# Nanobody interface review: 5-carboxymethyl-2-hydroxymuconate isomerase

The target was 5-carboxymethyl-2-hydroxymuconate isomerase from Flavobacterium, possibly a single domain of it.

Target sequence: MPNFIIECSENVLRLKSADDIMQEVFNSALSTDLFTAPEIKVRINPFSHYNNGNTLSDFIHVFGYIMEGRNEEQKNNLSKAIVTKLNTILPEVKSISMNIDDFQKAGYFNCKMI

Starting binder, a nanobody: QVQLVESGGGLVQAGGSLRLSCAASGSSISLYDMGWYRQAPGKQREVVATSSTDGDTYYADSVKGRFTISRDNDKNTVDLQMNNLKPEDTADYYCRADPPEDLAPGERYWGQGTQVTVSS

Predicted starting complex, target first:
Amino acid sequence: MPNFIIECSENVLRLKSADDIMQEVFNSALSTDLFTAPEIKVRINPFSHYNNGNTLSDFIHVFGYIMEGRNEEQKNNLSKAIVTKLNTILPEVKSISMNIDDFQKAGYFNCKMI
Amino acid sequence: QVQLVESGGGLVQAGGSLRLSCAASGSSISLYDMGWYRQAPGKQREVVATSSTDGDTYYADSVKGRFTISRDNDKNTVDLQMNNLKPEDTADYYCRADPPEDLAPGERYWGQGTQVTVSS
């Protein structure tokens, strides 16, 4: 179950709407062919208080959590696709980054597994 | 091992309708996220519609309101009803079965495709 949590400075949402940003992240994740559309979850948290290298410069960081079993190339293609899209639609934001962590199957459970 | 066979493609005039069907064998579609994909000449393959094991559906923006995906677990089929067809819908259409829950690549199955041509 891939989860993409977007953290950003609040001003980013004045440059482009939350819905548009989330939709582009969804579309980018879907384009990698690693996931089916119903599996992809995206949400966004804007921050009004932050310190970005001792400045108030705009930032975007995406936390990606995906089920274990993908290789290094697949993960790199995923983060590259999302960061590239965000850089294209928000060129004013100089700090755009993403990481990917695996869910271990042993610790994962959802209500459909009951 | 799942085998998928598409049918229902053909030539249709713009504004017309077609119903594509994907017949599965070797396993029940109830175990899979099912989808329809298309590839126009010279373009990358793209998702058209998907149906999850839980009944959730997804449609590409270009087909929303015109196309409907449906499952029939008894017949082991997944259909795509395509209404108000446009010339840009011209493509080879493929059925795909994906295991749910982010399983490893290589467990998905493709059909051979069926061609849809929409004339103006």

The site combined helical residues (F26, L30, A37 to E39, K112, M113), the strand residue M67, and loop residues including M1, D33 to T36, R70, K105, Y108 and N110. Numbering is sequential along each chain, not by an antibody scheme. All structures and binding outcomes here were computed, not measured. Each candidate was built on the baseline, the best design up to that point, and compared with it.

## CDR3 and the flanking loops

The first candidate combined R96->N and D102->G. Binder R96 had formed a salt bridge with target D33, and D102 had made backbone hydrogen bonds to target E39 and R70. With both applied, predicted binding went down, and no reliable pose emerged. Losing the salt bridge or loosening the loop with glycine could have been responsible.

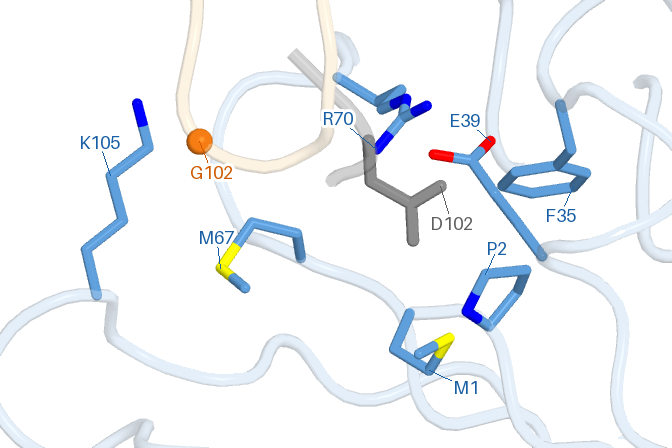
D102->G overlaid on the earlier pose near target E39 and R70, with the old side chain gray, the new one orange and target residues blue. Here and below, any dashes link polar atoms that lie close in one sampled model; some don't hold up in repeat predictions, and the text doesn't count them.

Next came D33->S and D98->E. The binder's D33 had sat near the like charge of target E39, while D98 rested against target T36. Carrying these, the binder was predicted to bind worse than the baseline. Its placement was uncertain, so contacts could not explain why removing an apparent repulsion while lengthening D98 did not help.

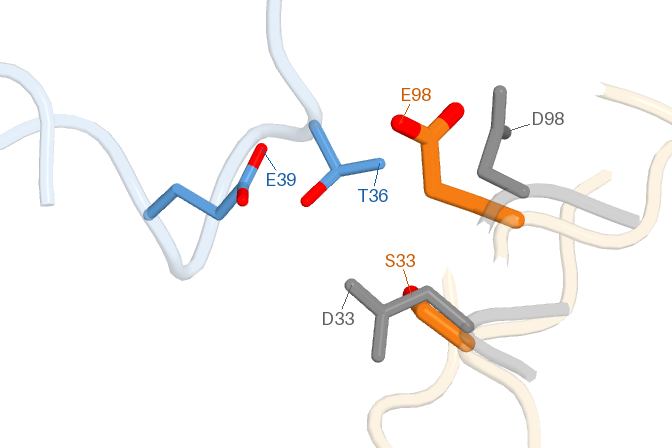
D98->E and D33->S beside target T36 and E39.

Y58->W was paired with P99->Y. In CDR2, Y58 had lain against target F26, L30 and A37, while P99 in CDR3 grazed target E39. Under this pair, predicted affinity moved upward, and the candidate became the baseline. W58 covered the same nonpolar patch, plausibly better with its larger ring, while Y99 made no lasting contact. The pose shifted: binder E101 gained packing on target F35 and a salt bridge to R70, and binder D102 reached target Y108.

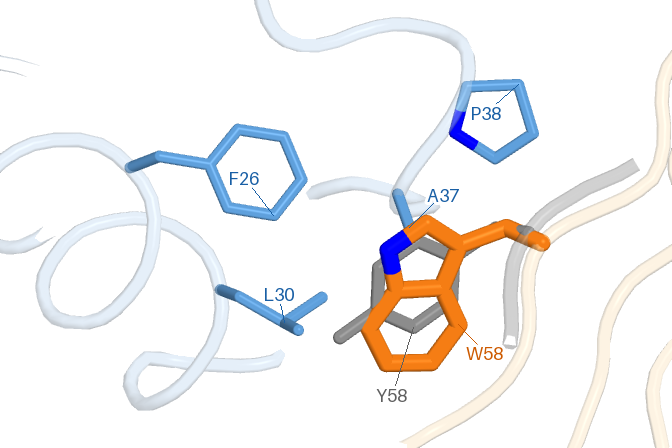
Y58->W against target F26, L30, A37 and P38.

D54->E and R108->Y altered two salt-bridge partners. Binder D54 had paired with target K112, and binder R108 had held target D33 by both side chain and backbone. This variant was expected to bind far less strongly, and it had no dependable pose. Tyrosine could not replace arginine's charge, and the longer glutamate may have fitted K112 poorly.

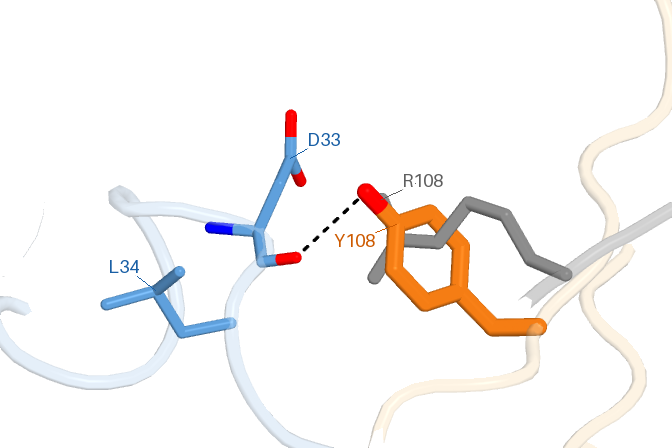
R108->Y near target D33 and L34.

D98->N came with D102->L. D98 had touched target T36, and D102 now packed against target Y108 and M113 and hydrogen-bonded to N110. The computed outcome was a large loss of binding, with no settled placement. Leucine's side chain could not hydrogen-bond to N110, though either substitution may have mattered.

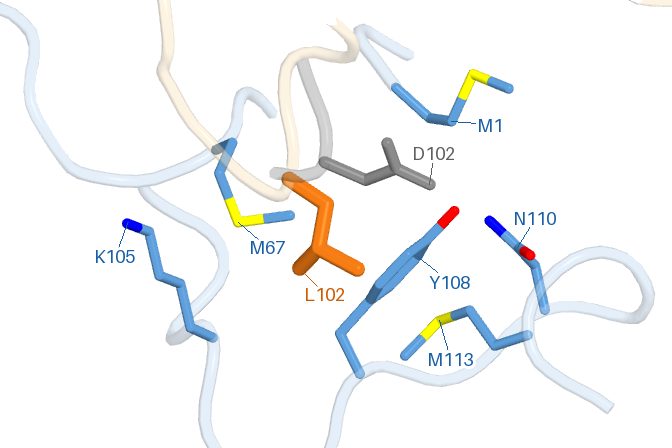
D102->L among target Y108, N110 and M113.

D98->N was then combined with P100->D, replacing the residue on target T36 and a proline that only brushed target E39. The pair produced much weaker predicted binding and no trustworthy pose. An acid near E39, or a loop deprived of proline's rigidity, might have been the cause, but so might the shared D98->N.

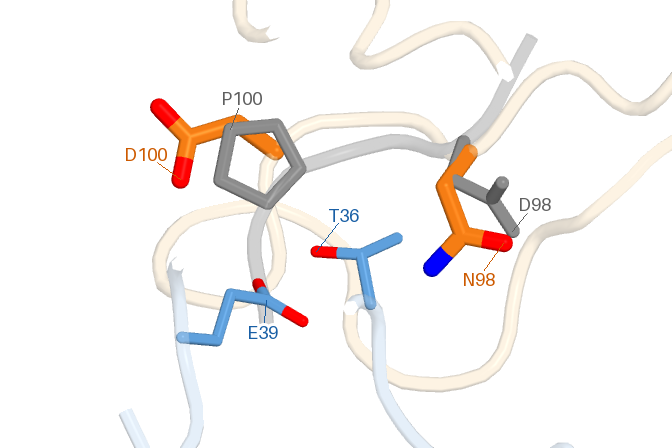
D98->N and P100->D near target T36 and E39.

D102->T and G106->P changed the residue contacting target Y108, N110 and M113, and a glycine at the edge of target R70. When they were applied, modelled binding fell steeply and the pose became uncertain. Threonine may have failed to reproduce the aspartate's contacts, or proline may have forbidden a backbone shape that glycine allowed.

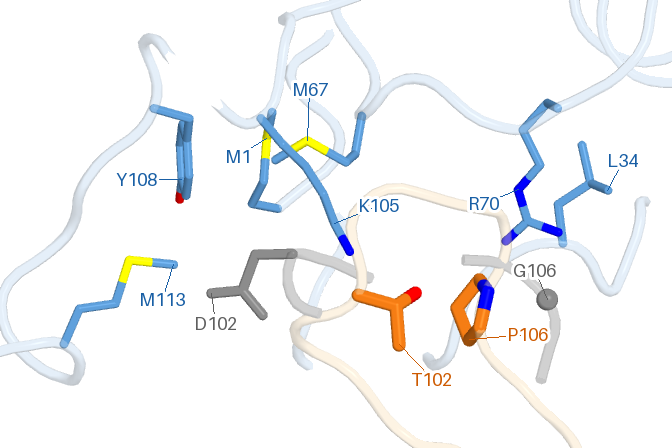
D102->T and G106->P overlaid on the earlier pose near target R70, Y108 and M113.

## The surface from F26 to E39

W58->Y alone restored the original residue facing target F26, L30 and A37. Carrying it, the binder was predicted to bind far worse than the baseline, without a credible pose. Because Y99 remained, this isolated the value of tryptophan in that baseline, probably its broader nonpolar face.

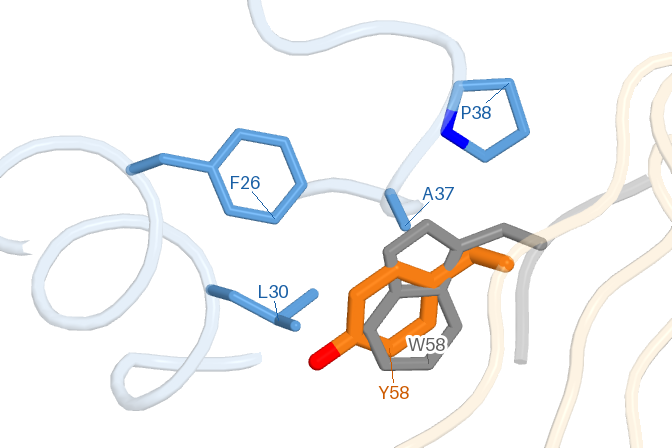
W58->Y facing target F26, L30, A37 and P38.

T50->V changed a CDR2 residue resting on target P38. Under this substitution, computed affinity rose, and it was carried forward. V50 kept that contact, and binder W58 now reached P38 too. Exchanging a hydroxyl for a methyl of similar size likely suited the proline's nonpolar ring.

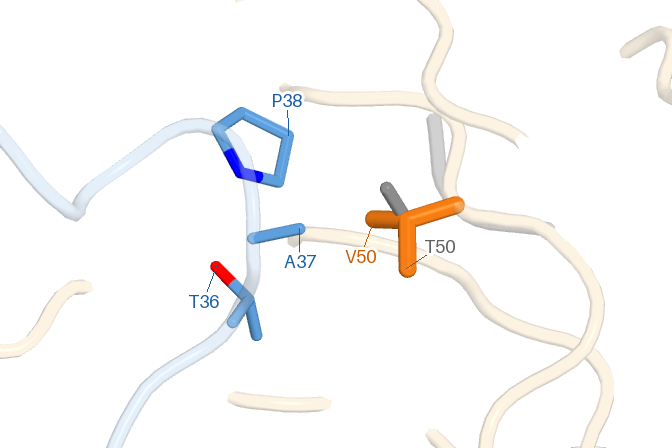
T50->V beside target T36, A37 and P38.

D33->Y was tried with Y99->L. Binder D33 had packed against and hydrogen-bonded to target T36, close to the negative E39, while Y99 had no steady partner. This variant was predicted to bind more strongly, and it became the baseline. Y33 spread across target T36, P38 and E39, whereas L99 only grazed E39. Binder V50 gained target T36 and E101 gained M1, although S52 lost P38 and D98 lost T36. Replacing a repelled acid with a broad ring was a plausible reason, but neither substitution was tested alone.

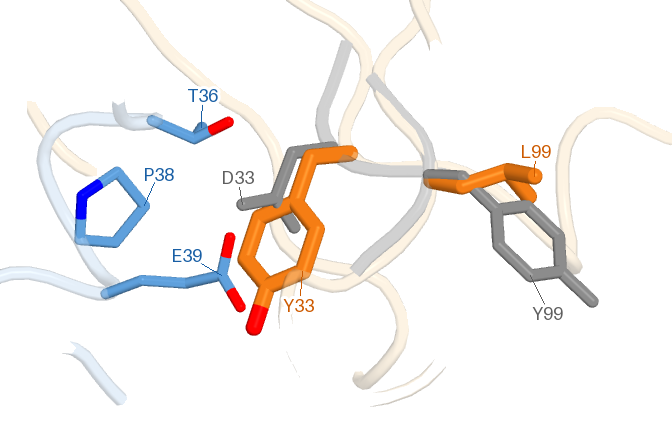
D33->Y and Y99->L along target T36, P38 and E39.

V50->Q and T53->S replaced the valine on target T36 and P38 and a threonine that skimmed target K112. The predicted outcome was no real change in binding, so the baseline stayed. Q50 kept T36 and hydrogen-bonded to the target's A37 backbone, perhaps offsetting the packing on P38 that it and W58 lost. S53 remained peripheral.

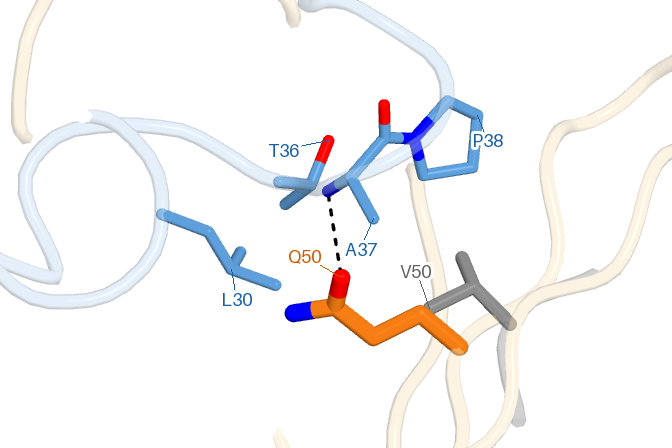
V50->Q near target L30, T36, A37 and P38.

## The charged contacts and CDR3

D54->A and R96->L replaced the binder's salt-bridge partners for target K112 and D33, respectively. They produced far weaker modelled binding. A54 scarcely reached K112, and L96 had no stable contact. Binder R45 picked up target D33, but apparently could not make up for both missing bridges.

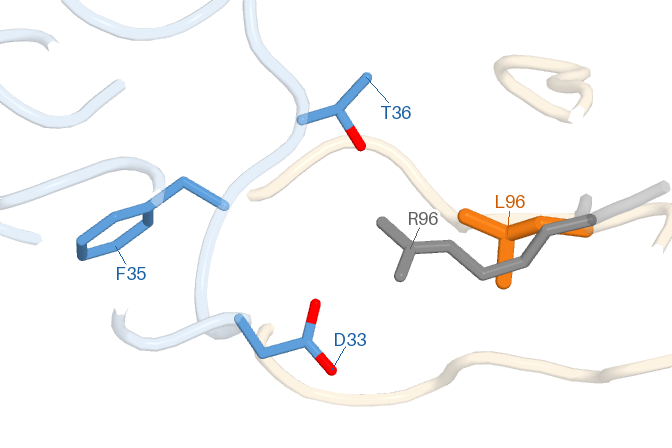
R96->L near target D33, F35 and T36.

R96->N returned alongside E101->V. R96 had bridged to target D33; E101 had bridged to target R70, packed against M1 and F35, and made a backbone hydrogen bond to E39. With both applied, predicted binding dropped sharply. N96 found no steady partner, and V101 contacted only E39, keeping the backbone bond. The lost bridges and packing probably outweighed any relief from E101's repulsion with E39.

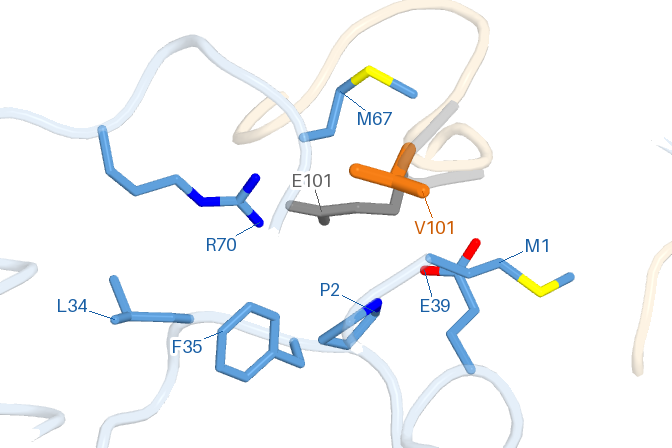
E101->V among target M1, F35, E39 and R70.

P100->F and G106->N changed residues that lightly touched target E39 and R70, respectively. Carrying them, the binder was expected to bind worse than the baseline. F100 reached target K112, but N106 made no persistent contact and binder P105 lost target M67. The original proline and glycine may have mattered mainly for loop shape.

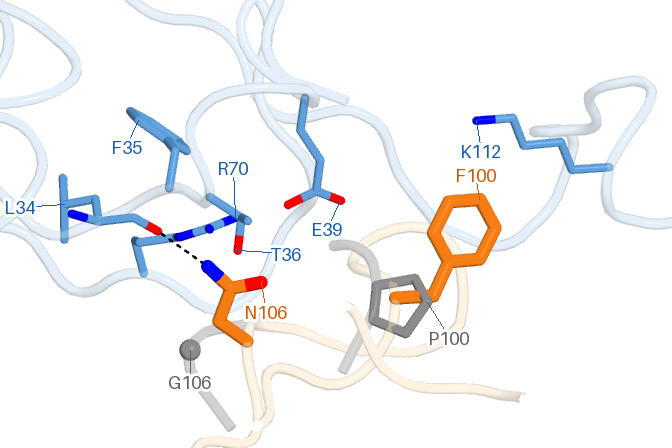
P100->F and G106->N near target E39, R70 and K112.

L99->M accompanied P105->E. L99 had brushed target E39, and P105 had nestled against target M67 and R70. Under this pair, predicted affinity moved downward. M99 held no contact, and E105 only skimmed target K105, forming no bridge to R70. Binder Y33 also lost target P38, and E101 lost F35, suggesting that the disturbance spread beyond the proline's own packing.

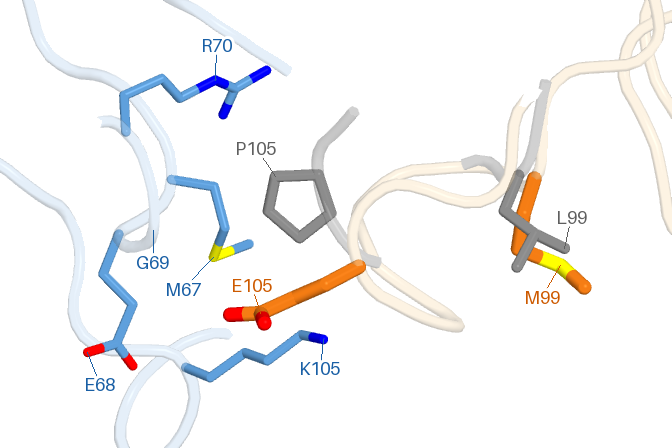
P105->E and L99->M, shown with target M67, R70 and K105.

D98->R was combined with D102->N. D98 had by now only a marginal contact with target T36, while D102 still engaged target Y108, N110 and M113. This variant was predicted to bind much less strongly. R98 hydrogen-bonded to the target backbone at D33 and L34 and packed against L34 and F35, but approached the positive R70. N102 retained only Y108, and binder E101 lost F35. Repulsion and lost contacts may have outweighed the new bonds.

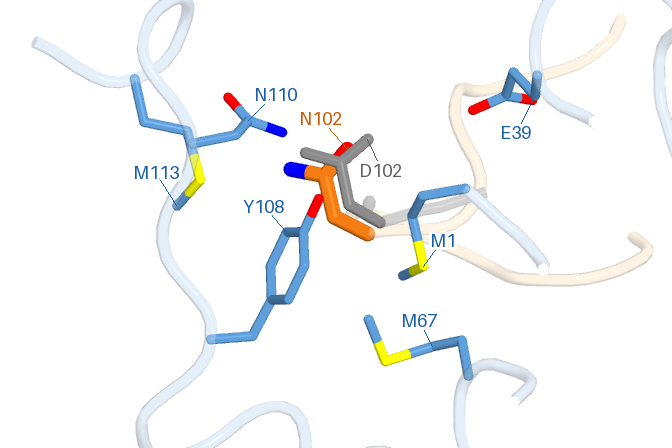
D102->N near target Y108, N110 and M113.

R108->F alone replaced the arginine that held target D33 through a salt bridge and a backbone hydrogen bond. The computed outcome was a large loss of binding. F108 hardly met D33, and binder V50 lost target T36. Although binder R96 gained a bond to the D33 backbone, this acid appeared to need the second arginine as well.

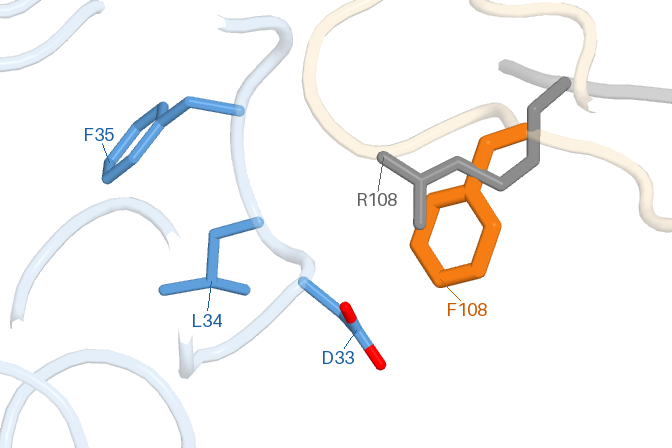
R108->F beside target D33, L34 and F35.

## CDR2 at T36 and P38

V50->Q was tested by itself, replacing the valine against target T36 and P38. It left predicted binding essentially unaltered, and the baseline was kept. Q50 retained both contacts and hydrogen-bonded to the target's A37 backbone, while binder E101 lost target M1. The new bond may have paid for placing a polar group there.

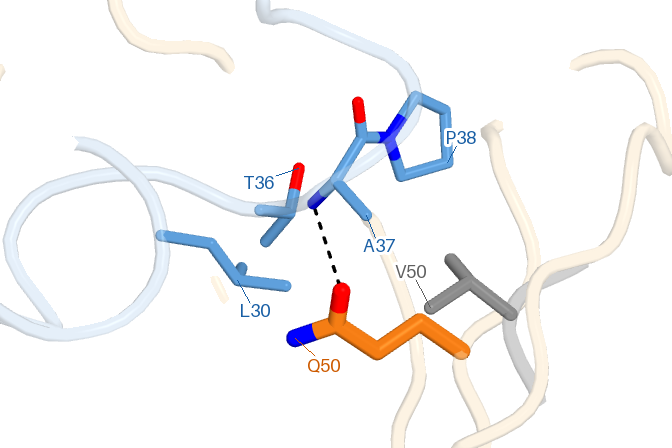
V50->Q alongside target T36, A37 and P38.

## The overall interface

The best design carried D33->Y, T50->V, Y58->W and P99->L, the last reached by way of tyrosine. It was predicted to bind far better than the starting nanobody, with a confidently modelled interface.

Final sequence: QVQLVESGGGLVQAGGSLRLSCAASGSSISLYYMGWYRQAPGKQREVVAVSSTDGDTWYADSVKGRFTISRDNDKNTVDLQMNNLKPEDTADYYCRADLPEDLAPGERYWGQGTQVTVSS

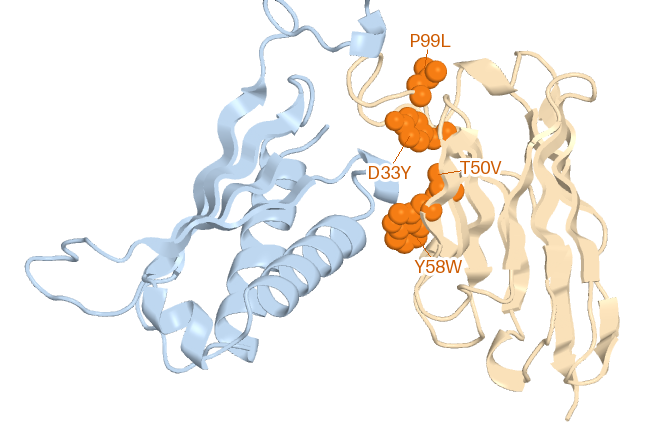
The final complex, with the target pale blue, the binder pale orange and side chains differing from the start as orange spheres.

The predictions favored broad packing on the target's F26 to P38 surface: tryptophan at binder 58, valine or glutamine at 50, and the framework V47 against target L30. Tyrosine at binder 33 covered target T36 to E39, though it arrived together with L99.

They also favored complementary charges: binder R96 and R108 at target D33, D54 at target K112, and E101 at target R70. In CDR3, D102 served target Y108, N110 and M113, and P105 packed against target M67 and R70.

The clearest things to avoid, each shown by a single substitution, were tyrosine at binder 58 and phenylalanine at 108. Candidates altering D54, R96, D98, P100, E101, D102, P105 or G106 also all lost predicted binding, but only paired substitutions supported those cautions. Overall, the predictions favored improving the packing around target P38 while preserving the salt bridges and the shape of CDR3.